# Mutating a helical minibinder against a DUF192 protein

The target is a DUF192 domain-containing protein from Actinomycetota. The starting design, a 91-residue helical minibinder, has no reliably predicted placement on it. All structures and outcomes here are computed, and none has been checked by experiment.

Target sequence: MYHWEGYRVRVLNAARGVALADRAGVADTARSRRRGLLGSVSLGEGEGLVLMPCRQVHTFGMRYPIDAVFVDAGWTVVRVVRNLRPQRLSPLVWRARAVLEVPAGTAERTGTAPGDRLLIIPCSPSGGDNGEKVTARGGVPSGDGPRRRRTAGRIIDL

Starting design: DELEEILKYKNSLYDKVEKYAKNEKYKDIAQDFLSDLDFSIEIYKEFYESLYKHKDETMKAQREELKENGFSDEETDELAKLYEEIFYGLQ

Modelled complex:
């Protein structure tokens, strides 16, 4: 059910030595950020979505909870919202520049907390030959993130 | 109708939020709140009832975030009230 046509990344928590997502989609356009995880019925282990730029997320129209991991421009965790249930609005985390959405429980299982540094590793576009391009725009895999400010799920360019 | 009146009210808040942007202490967060106002108008059209259902939980989390960013209790109260006006209006 969760099918992501854009490029994908692996997200590692370097401080904890664990993966937060093995194949997270990257929503880096206004349309993809607006859509987010809408229309999916679940988010499986190893799945996720990176919203960037993003400083606030919402779960209106969703049917399952998520964990939202907010990171700054250096991909350091600045806030973790655990078990964000459907029909909720996260806080505006003004230091955030991206948000990783993962299955509810992921942050607790991995010990992910503010101050942890994340590493973003592109998934190979030619490995499984699923038509995905990891470097479609570039810049995202560098971990420097965009500096634009956005709100949850519905990103407004500044 | 009720939706149209609420949207008119939200559009009137741009001037208020921009006034906060003139205060150097609030400049950055006020710019973020302008973006939030755009977002709130958009989600209000689709999720009005759901948005209000969990207001207290949302406001509590936002106050915690403001305090974590170094705002005093008085500053947090002022900014949280503005945030509340942005998303929930005066009901």
């Amino acid at each position: 059910m969760y099918h992501w046509e854009g490029y994908r990344v692996r997200v590692l928590n370097a401080a904890r030595g664990v993966a937060l997502a093995d194949r997270a989609g990257v929503a880096d356009t206004a349309r993809s950020r607006r859509r987010g995880l809408l229309g999916s019925v679940s988010l499986g282990e190893g799945e996720g979505l990176v919203l960037m730029p993003c400083r606030q997320v919402h779960t209106f129209g969703m049917r399952y909870p998520i964990d939202a991991v907010f990171v700054d421009a250096g991909w350091t965790v600045v806030r973790v919202v655990r078990n964000l249930r459907p029909q909720r609005l996260s806080p505006l985390v003004w230091r955030a520049r991206a948000v990783l959405e993962v299955p509810a429980g992921t942050a607790e299982r991995t010990g992910t907390a503010p101050g942890d540094r994340l590493l973003i590793i592109p998934c190979s576009p030619s490995g499984g030959d699923n038509g995905e391009k990891v470097t479609a725009r570039g810049g995202v895999p560098s971990g420097d993130g965009p500096r634009r400010r956005r709100t949850a799920g519905r990103i407004i360019d500044l | 109708d009720e939706l149209e009146e609420i949207l008119k009210y939200k559009n009137s808040l741009y001037d208020k939020v921009e006034k906060y942007a003139k205060n150097e202490k609030y400049k950055d967060i006020a710019q973020d709140f302008l973006s939030d106002l755009d977002f709130s108008i958009e989600i209000y059209k689709e999720f009005y009832e759901s948005l209000y259902k969990h207001k207290d939980e949302t406001m509590k989390a936002q106050r915690e975030e403001l305090k974590e960013n170094g705002f005093s209790d008085e500053e947090t109260d002022e900014l949280a009230k503005l945030y509340e006006e942005i998303f929930y209006g005066l009901q």

Residues belong to the binder unless they are identified as the target's.

## 1. Asp28 to Glu and Thr58 to Asn

With Asp28 to Glu and Thr58 to Asn, both in helix 2, the design ranks about the same. Its placement remains uncertain, so neither side chain has dependable contacts to interpret. The starting design stays.

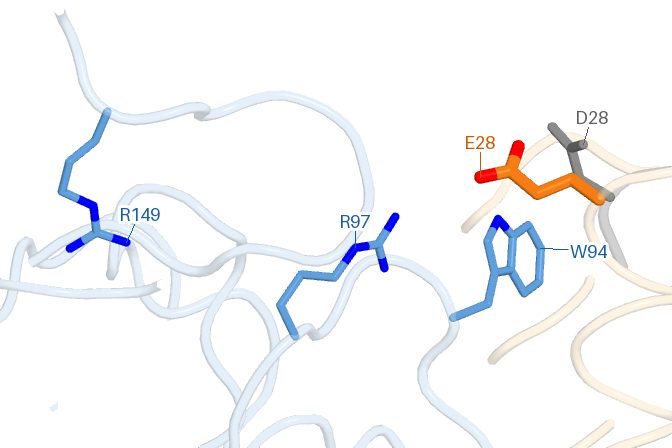
Asp28 to Glu, with the old side chain in gray, the new one in orange, and target residues Trp94, Arg97 and Arg149 in blue. Here and below, any dashes link polar atoms that lie close in one sampled model; the text counts only contacts that most of the models share.

## 2. Ser35 to Met and Glu42 to Phe

Ser35 to Met and Glu42 to Phe leave predicted binding essentially unchanged. These larger, hydrophobic side chains on helix 2 do not settle the binder onto a site, and neither is kept.

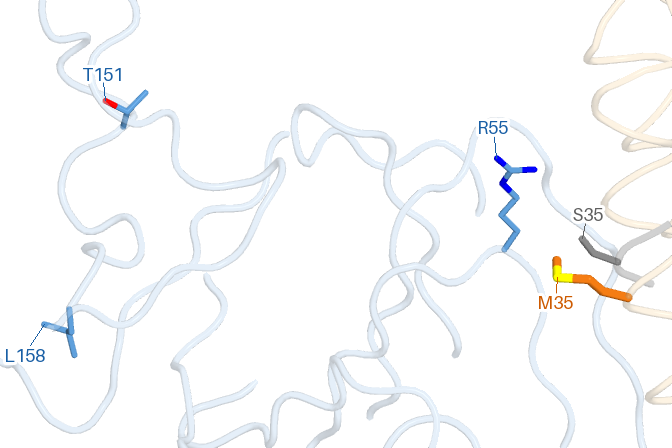
Ser35 to Met, with target residues Arg55, Thr151 and Leu158.

## 3. Asn69 to Ser

Asn69 to Ser ranks far better. A convincing pose emerges, with Ser69, late in helix 2, resting against the target's Trp94. The smaller polar side chain may let the helix approach the indole ring, though the uncertain earlier pose prevents a direct comparison. This becomes the best design so far.

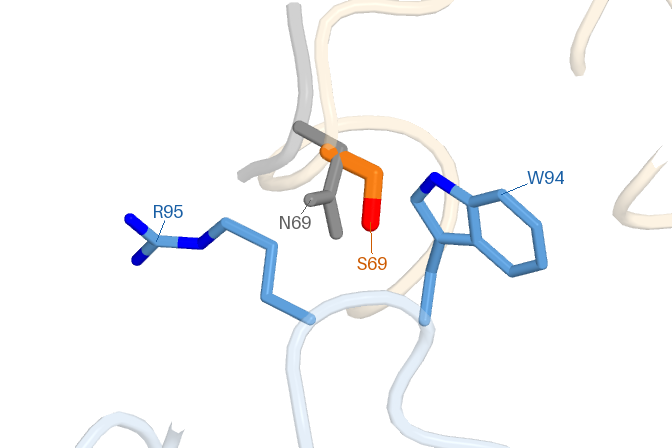
Asn69 to Ser, with target residues Trp94 and Arg95.

## 4. Phe39 to Trp and Gln62 to Tyr

Predicted affinity is far lower with Phe39 to Trp and Gln62 to Tyr, and the pose becomes unreliable. Before mutation, Phe39 lies against the target's His58, while Gln62 meets the target's Pro91 and Leu92 and hydrogen bonds to the latter's backbone. Either bulkier ring could crowd this face of helix 2. Both are dropped.

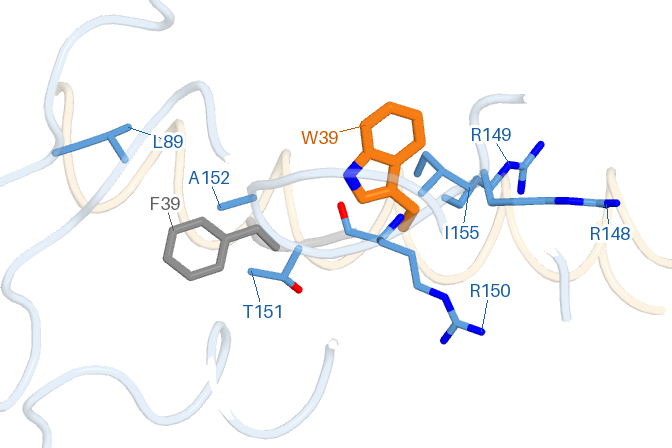
Phe39 to Trp, overlaid on the earlier pose, with target residues including Leu89, Arg148 and Ile155.

## 5. Asp28 to Glu

Asp28 to Glu, now alone and alongside Ser69, ranks about level with the best design so far. Aspartate leans on the target's Trp94, whereas the longer glutamate forms salt bridges with the target's Arg55 and Arg97. The charge pairing may merely offset the lost packing. Asp28 stays.

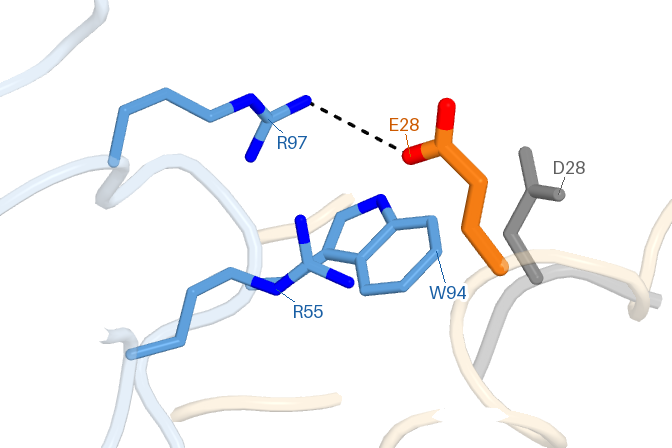
Asp28 to Glu, with target residues Arg55, Trp94 and Arg97.

## 6. Tyr83 to Phe

Tyr83 to Phe, in helix 3, reduces predicted binding. Tyrosine hydrogen bonds to the target's Gln56; phenylalanine only grazes the target's Gln56 and Leu89, and the binder shifts. Since only the hydroxyl is removed, that bond probably helps hold the pose. Tyr83 is retained.

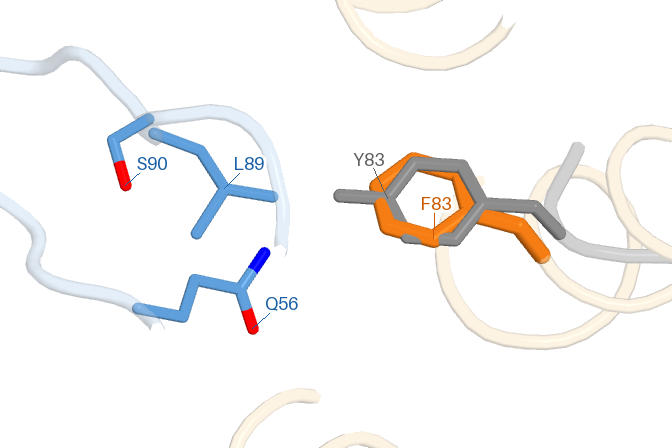
Tyr83 to Phe, with target residues Gln56, Leu89 and Ser90.

## 7. Phe87 to Val

Phe87 to Val ranks far worse, leaving no dependable pose. The phenyl ring extends from helix 3 to the target's Leu89. Valine is also hydrophobic but is probably too short to fill that space, and it suits a helix less well. Phe87 stays.

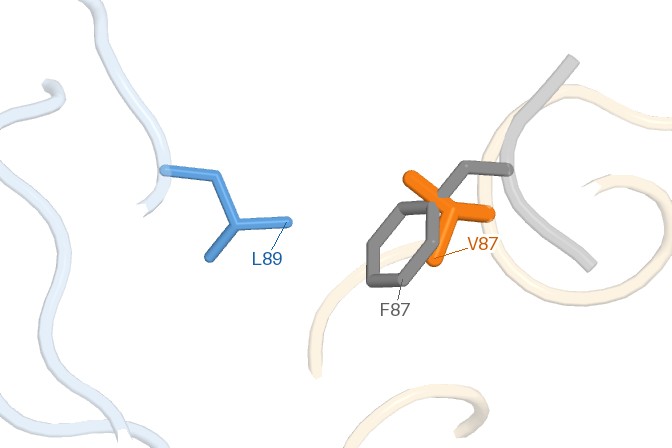
Phe87 to Val, with target residue Leu89.

## 8. Glu18 to Asn and Ile29 to Pro

Together, Glu18 to Asn and Ile29 to Pro sharply reduce predicted binding, and the placement turns uncertain. Glu18, in helix 1, has a salt bridge to the target's Arg149, and Ile29 sits against the target's Trp94. Asparagine removes the charge and proline may distort helix 2, so either could be responsible. Neither is kept.

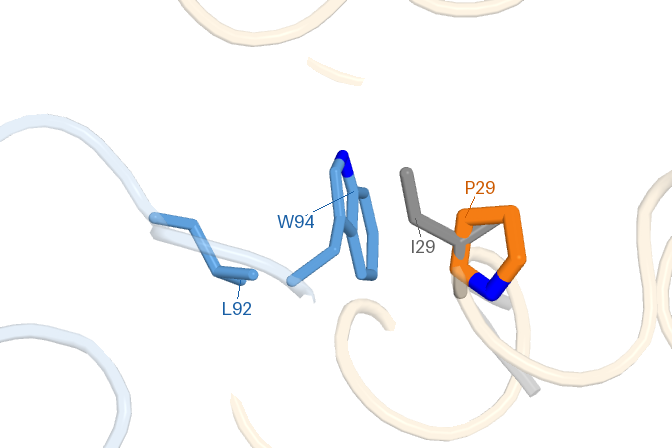
Ile29 to Pro, with target residues Leu92 and Trp94.

## 9. Gln62 to Asn

The design with Gln62 to Asn ranks worse. The shorter amide keeps the hydrogen bond to the backbone of the target's Leu92 but loses the packing with that residue and its neighbor Pro91. The binder shifts, gaining some contacts while losing others, including Glu68's salt bridge to the target's Arg79. Glutamine seems the length that can both bond and pack, and it stays.

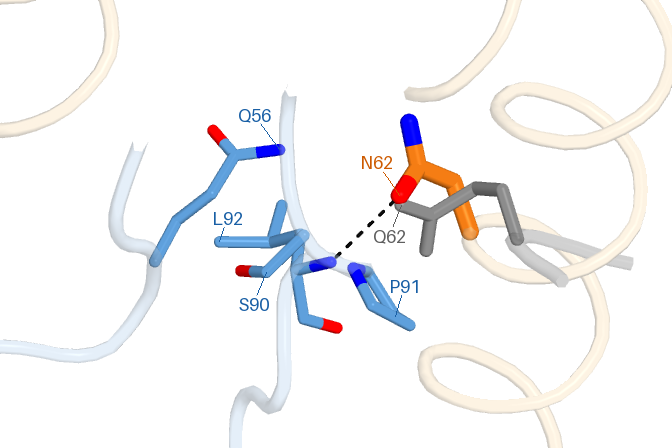
Gln62 to Asn, with target residues Gln56, Ser90, Pro91 and Leu92.

## 10. Ile29 to Val and Gln31 to Ser

Ile29 to Val with Gln31 to Ser gives lower predicted affinity. Valine still meets the target's Trp94, and position 31 has no lasting target contact either way. The pose moves and Phe39 and Ile43 gain packing, so the contacts do not explain the decline. The pair is discarded.

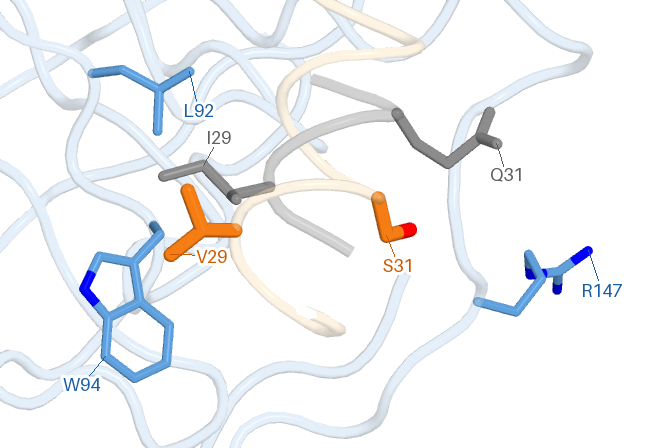
Ile29 to Val and Gln31 to Ser, with target residues Leu92, Trp94 and Arg147.

## 11. Asp1 to Met and Thr58 to Asn

Predicted binding is improved by Asp1 to Met and Thr58 to Asn. Position 1 has no persistent target contact, position 58 only brushes the target's Leu89 before and after, and Ser50 loses its packing with the target's Gln87. None of this explains the gain or assigns it to one mutation. Both carry forward in the best design so far.

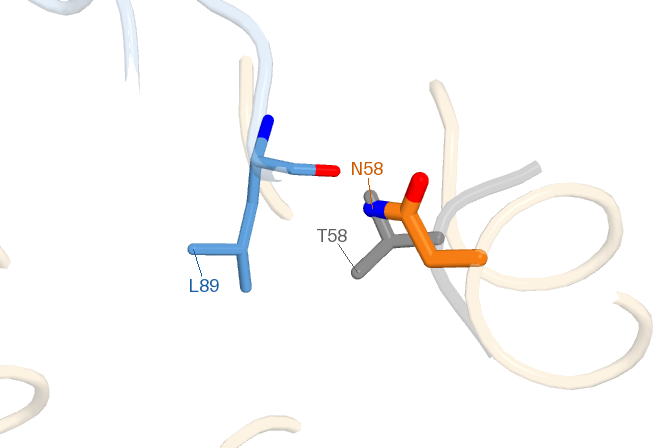
Thr58 to Asn, with target residue Leu89.

## 12. Asp32 to Glu and Leu51 to Met

Combining Asp32 to Glu with Leu51 to Met ranks worse. Glutamate keeps aspartate's contacts with the target's Arg55 and Leu92, salt bridge included, and also reaches the target's Trp94. Methionine, like leucine, lies against the target's Phe60. The pose shifts, perhaps to accommodate a longer side chain at either position. Both are dropped.

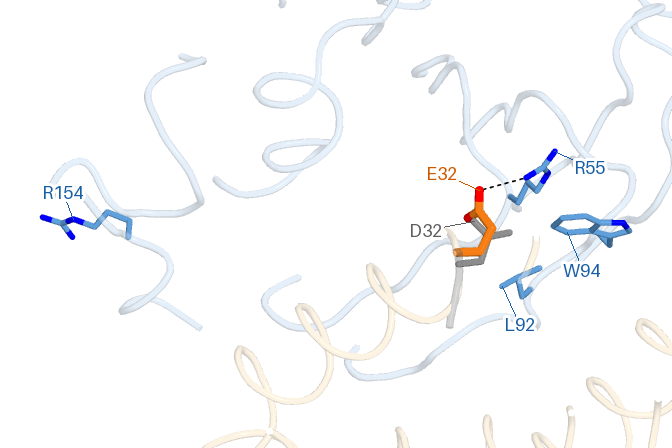
Asp32 to Glu, with target residues Arg55, Leu92, Trp94 and Arg154.

## 13. Asp36 to Ser

Asp36 to Ser leaves predicted affinity about where it is. Aspartate skims the target's Gln56 and Leu92, and serine does likewise while also brushing the target's Ile155. The charge appears to matter little here. Asp36 remains.

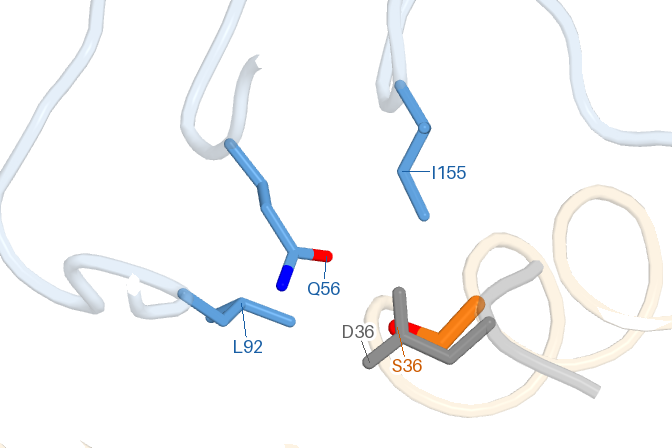
Asp36 to Ser, with target residues Gln56, Leu92 and Ile155.

## 14. Glu65 to Arg

With Glu65 to Arg, the design ranks far worse and has no trustworthy pose. Glutamate forms a salt bridge with the target's Arg79 and nestles against the target's Val93. Reversing the charge likely replaces attraction with repulsion, besides adding bulk. Glu65 stays.

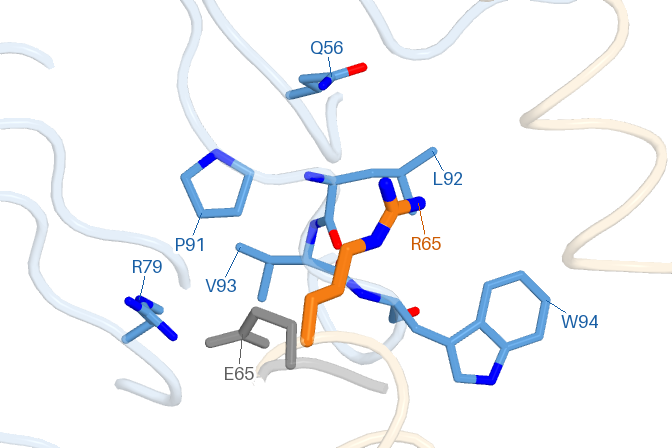
Glu65 to Arg, overlaid on the earlier pose, with target residues including Arg79, Leu92 and Val93.

## 15. Asp32 to Ala

Asp32 to Ala gives higher predicted affinity. The salt bridge to the target's Arg55 goes, but alanine still contacts that residue and the target's Leu92, and adds the target's Trp94. Asp36 closes on the target's Leu92. Phe39 trades the target's Phe60 for its Gln56 and Leu89, while Phe47 leaves the target's Gln87.

A small, helix-favoring methyl group probably suits this largely hydrophobic patch better than either acid. Ala32 joins the best design so far.

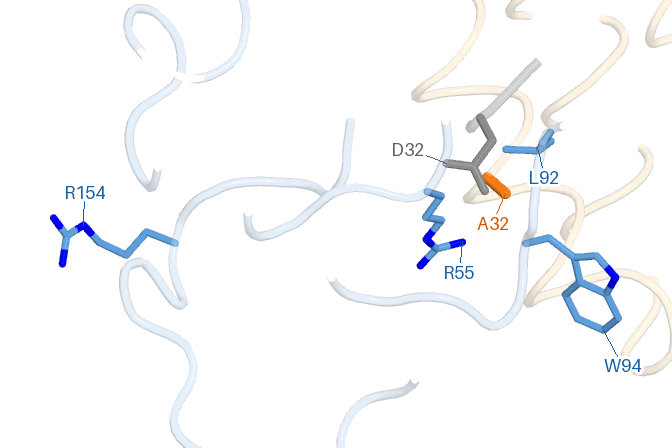
Asp32 to Ala, with target residues Arg55, Leu92, Trp94 and Arg154.

## 16. Tyr26 to Glu and Gln31 to Tyr

Tyr26 to Glu plus Gln31 to Tyr greatly reduces predicted binding. Neither position keeps steady contact with the target before or after, yet the binder moves. Asp28, Ala32 and Asp36 lose their respective contacts with the target's Trp94, Arg55 and Leu92, while new ones form elsewhere. The effect is presumably indirect, perhaps through the start of helix 2. Neither mutation is kept.

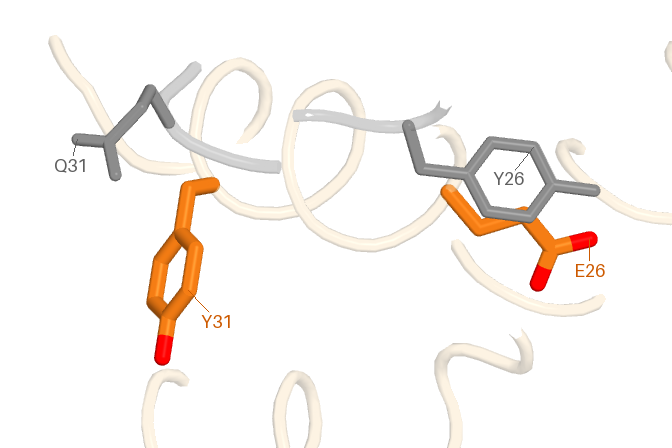
Gln31 to Tyr and Tyr26 to Glu, with the old binder overlaid on the new pose and no target residue near enough to draw.

## What this target wants from a binder

The best design overall is design 15, carrying Asp1 to Met, Asp32 to Ala, Thr58 to Asn and Asn69 to Ser. It ranks far better than the start and has a confidently predicted interface.

Final design: MELEEILKYKNSLYDKVEKYAKNEKYKDIAQAFLSDLDFSIEIYKEFYESLYKHKDENMKAQREELKESGFSDEETDELAKLYEEIFYGLQ

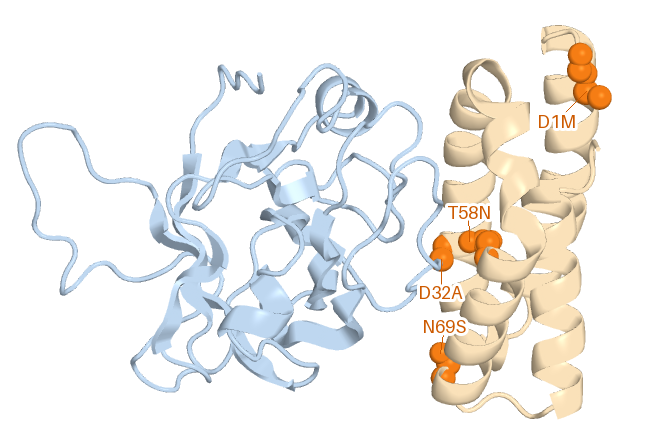
The final complex, with the target pale blue, the binder pale orange and the mutated side chains as orange spheres.

The predictions favor a long helix laid across the target's loops, with small side chains beside the target's Trp94: alanine at 32 and serine at 69, which hydrogen bonds to it in the final model. Asp28, Ile29 and Phe71 also surround that ring. Phe87 supplies a large hydrophobic group for the target's Leu89. Phe39 meets the same leucine and Ile43, Phe47 and Leu51 cover the target's Phe60, though none of these is tested alone.

Among polar contacts, the predictions favor an acid at 65 facing the target's Arg79, glutamine's reach at 62 for the backbone of the target's Leu92, and Tyr83's hydroxyl for the target's Gln56. Asn58 ends up bonded to the backbone of the target's Leu89, but its own contribution is unresolved.

The predictions disfavor a positive charge at 65, shorter side chains at 62 or 87, and removing the hydroxyl at 83. Extra bulk at 39 and 62 and substitutions at 26, 29 and 31 are suspect, but are seen only in pairs. Salt bridges do not reliably help: adding them at 28 makes little difference, and giving one up at 32 improves predicted binding.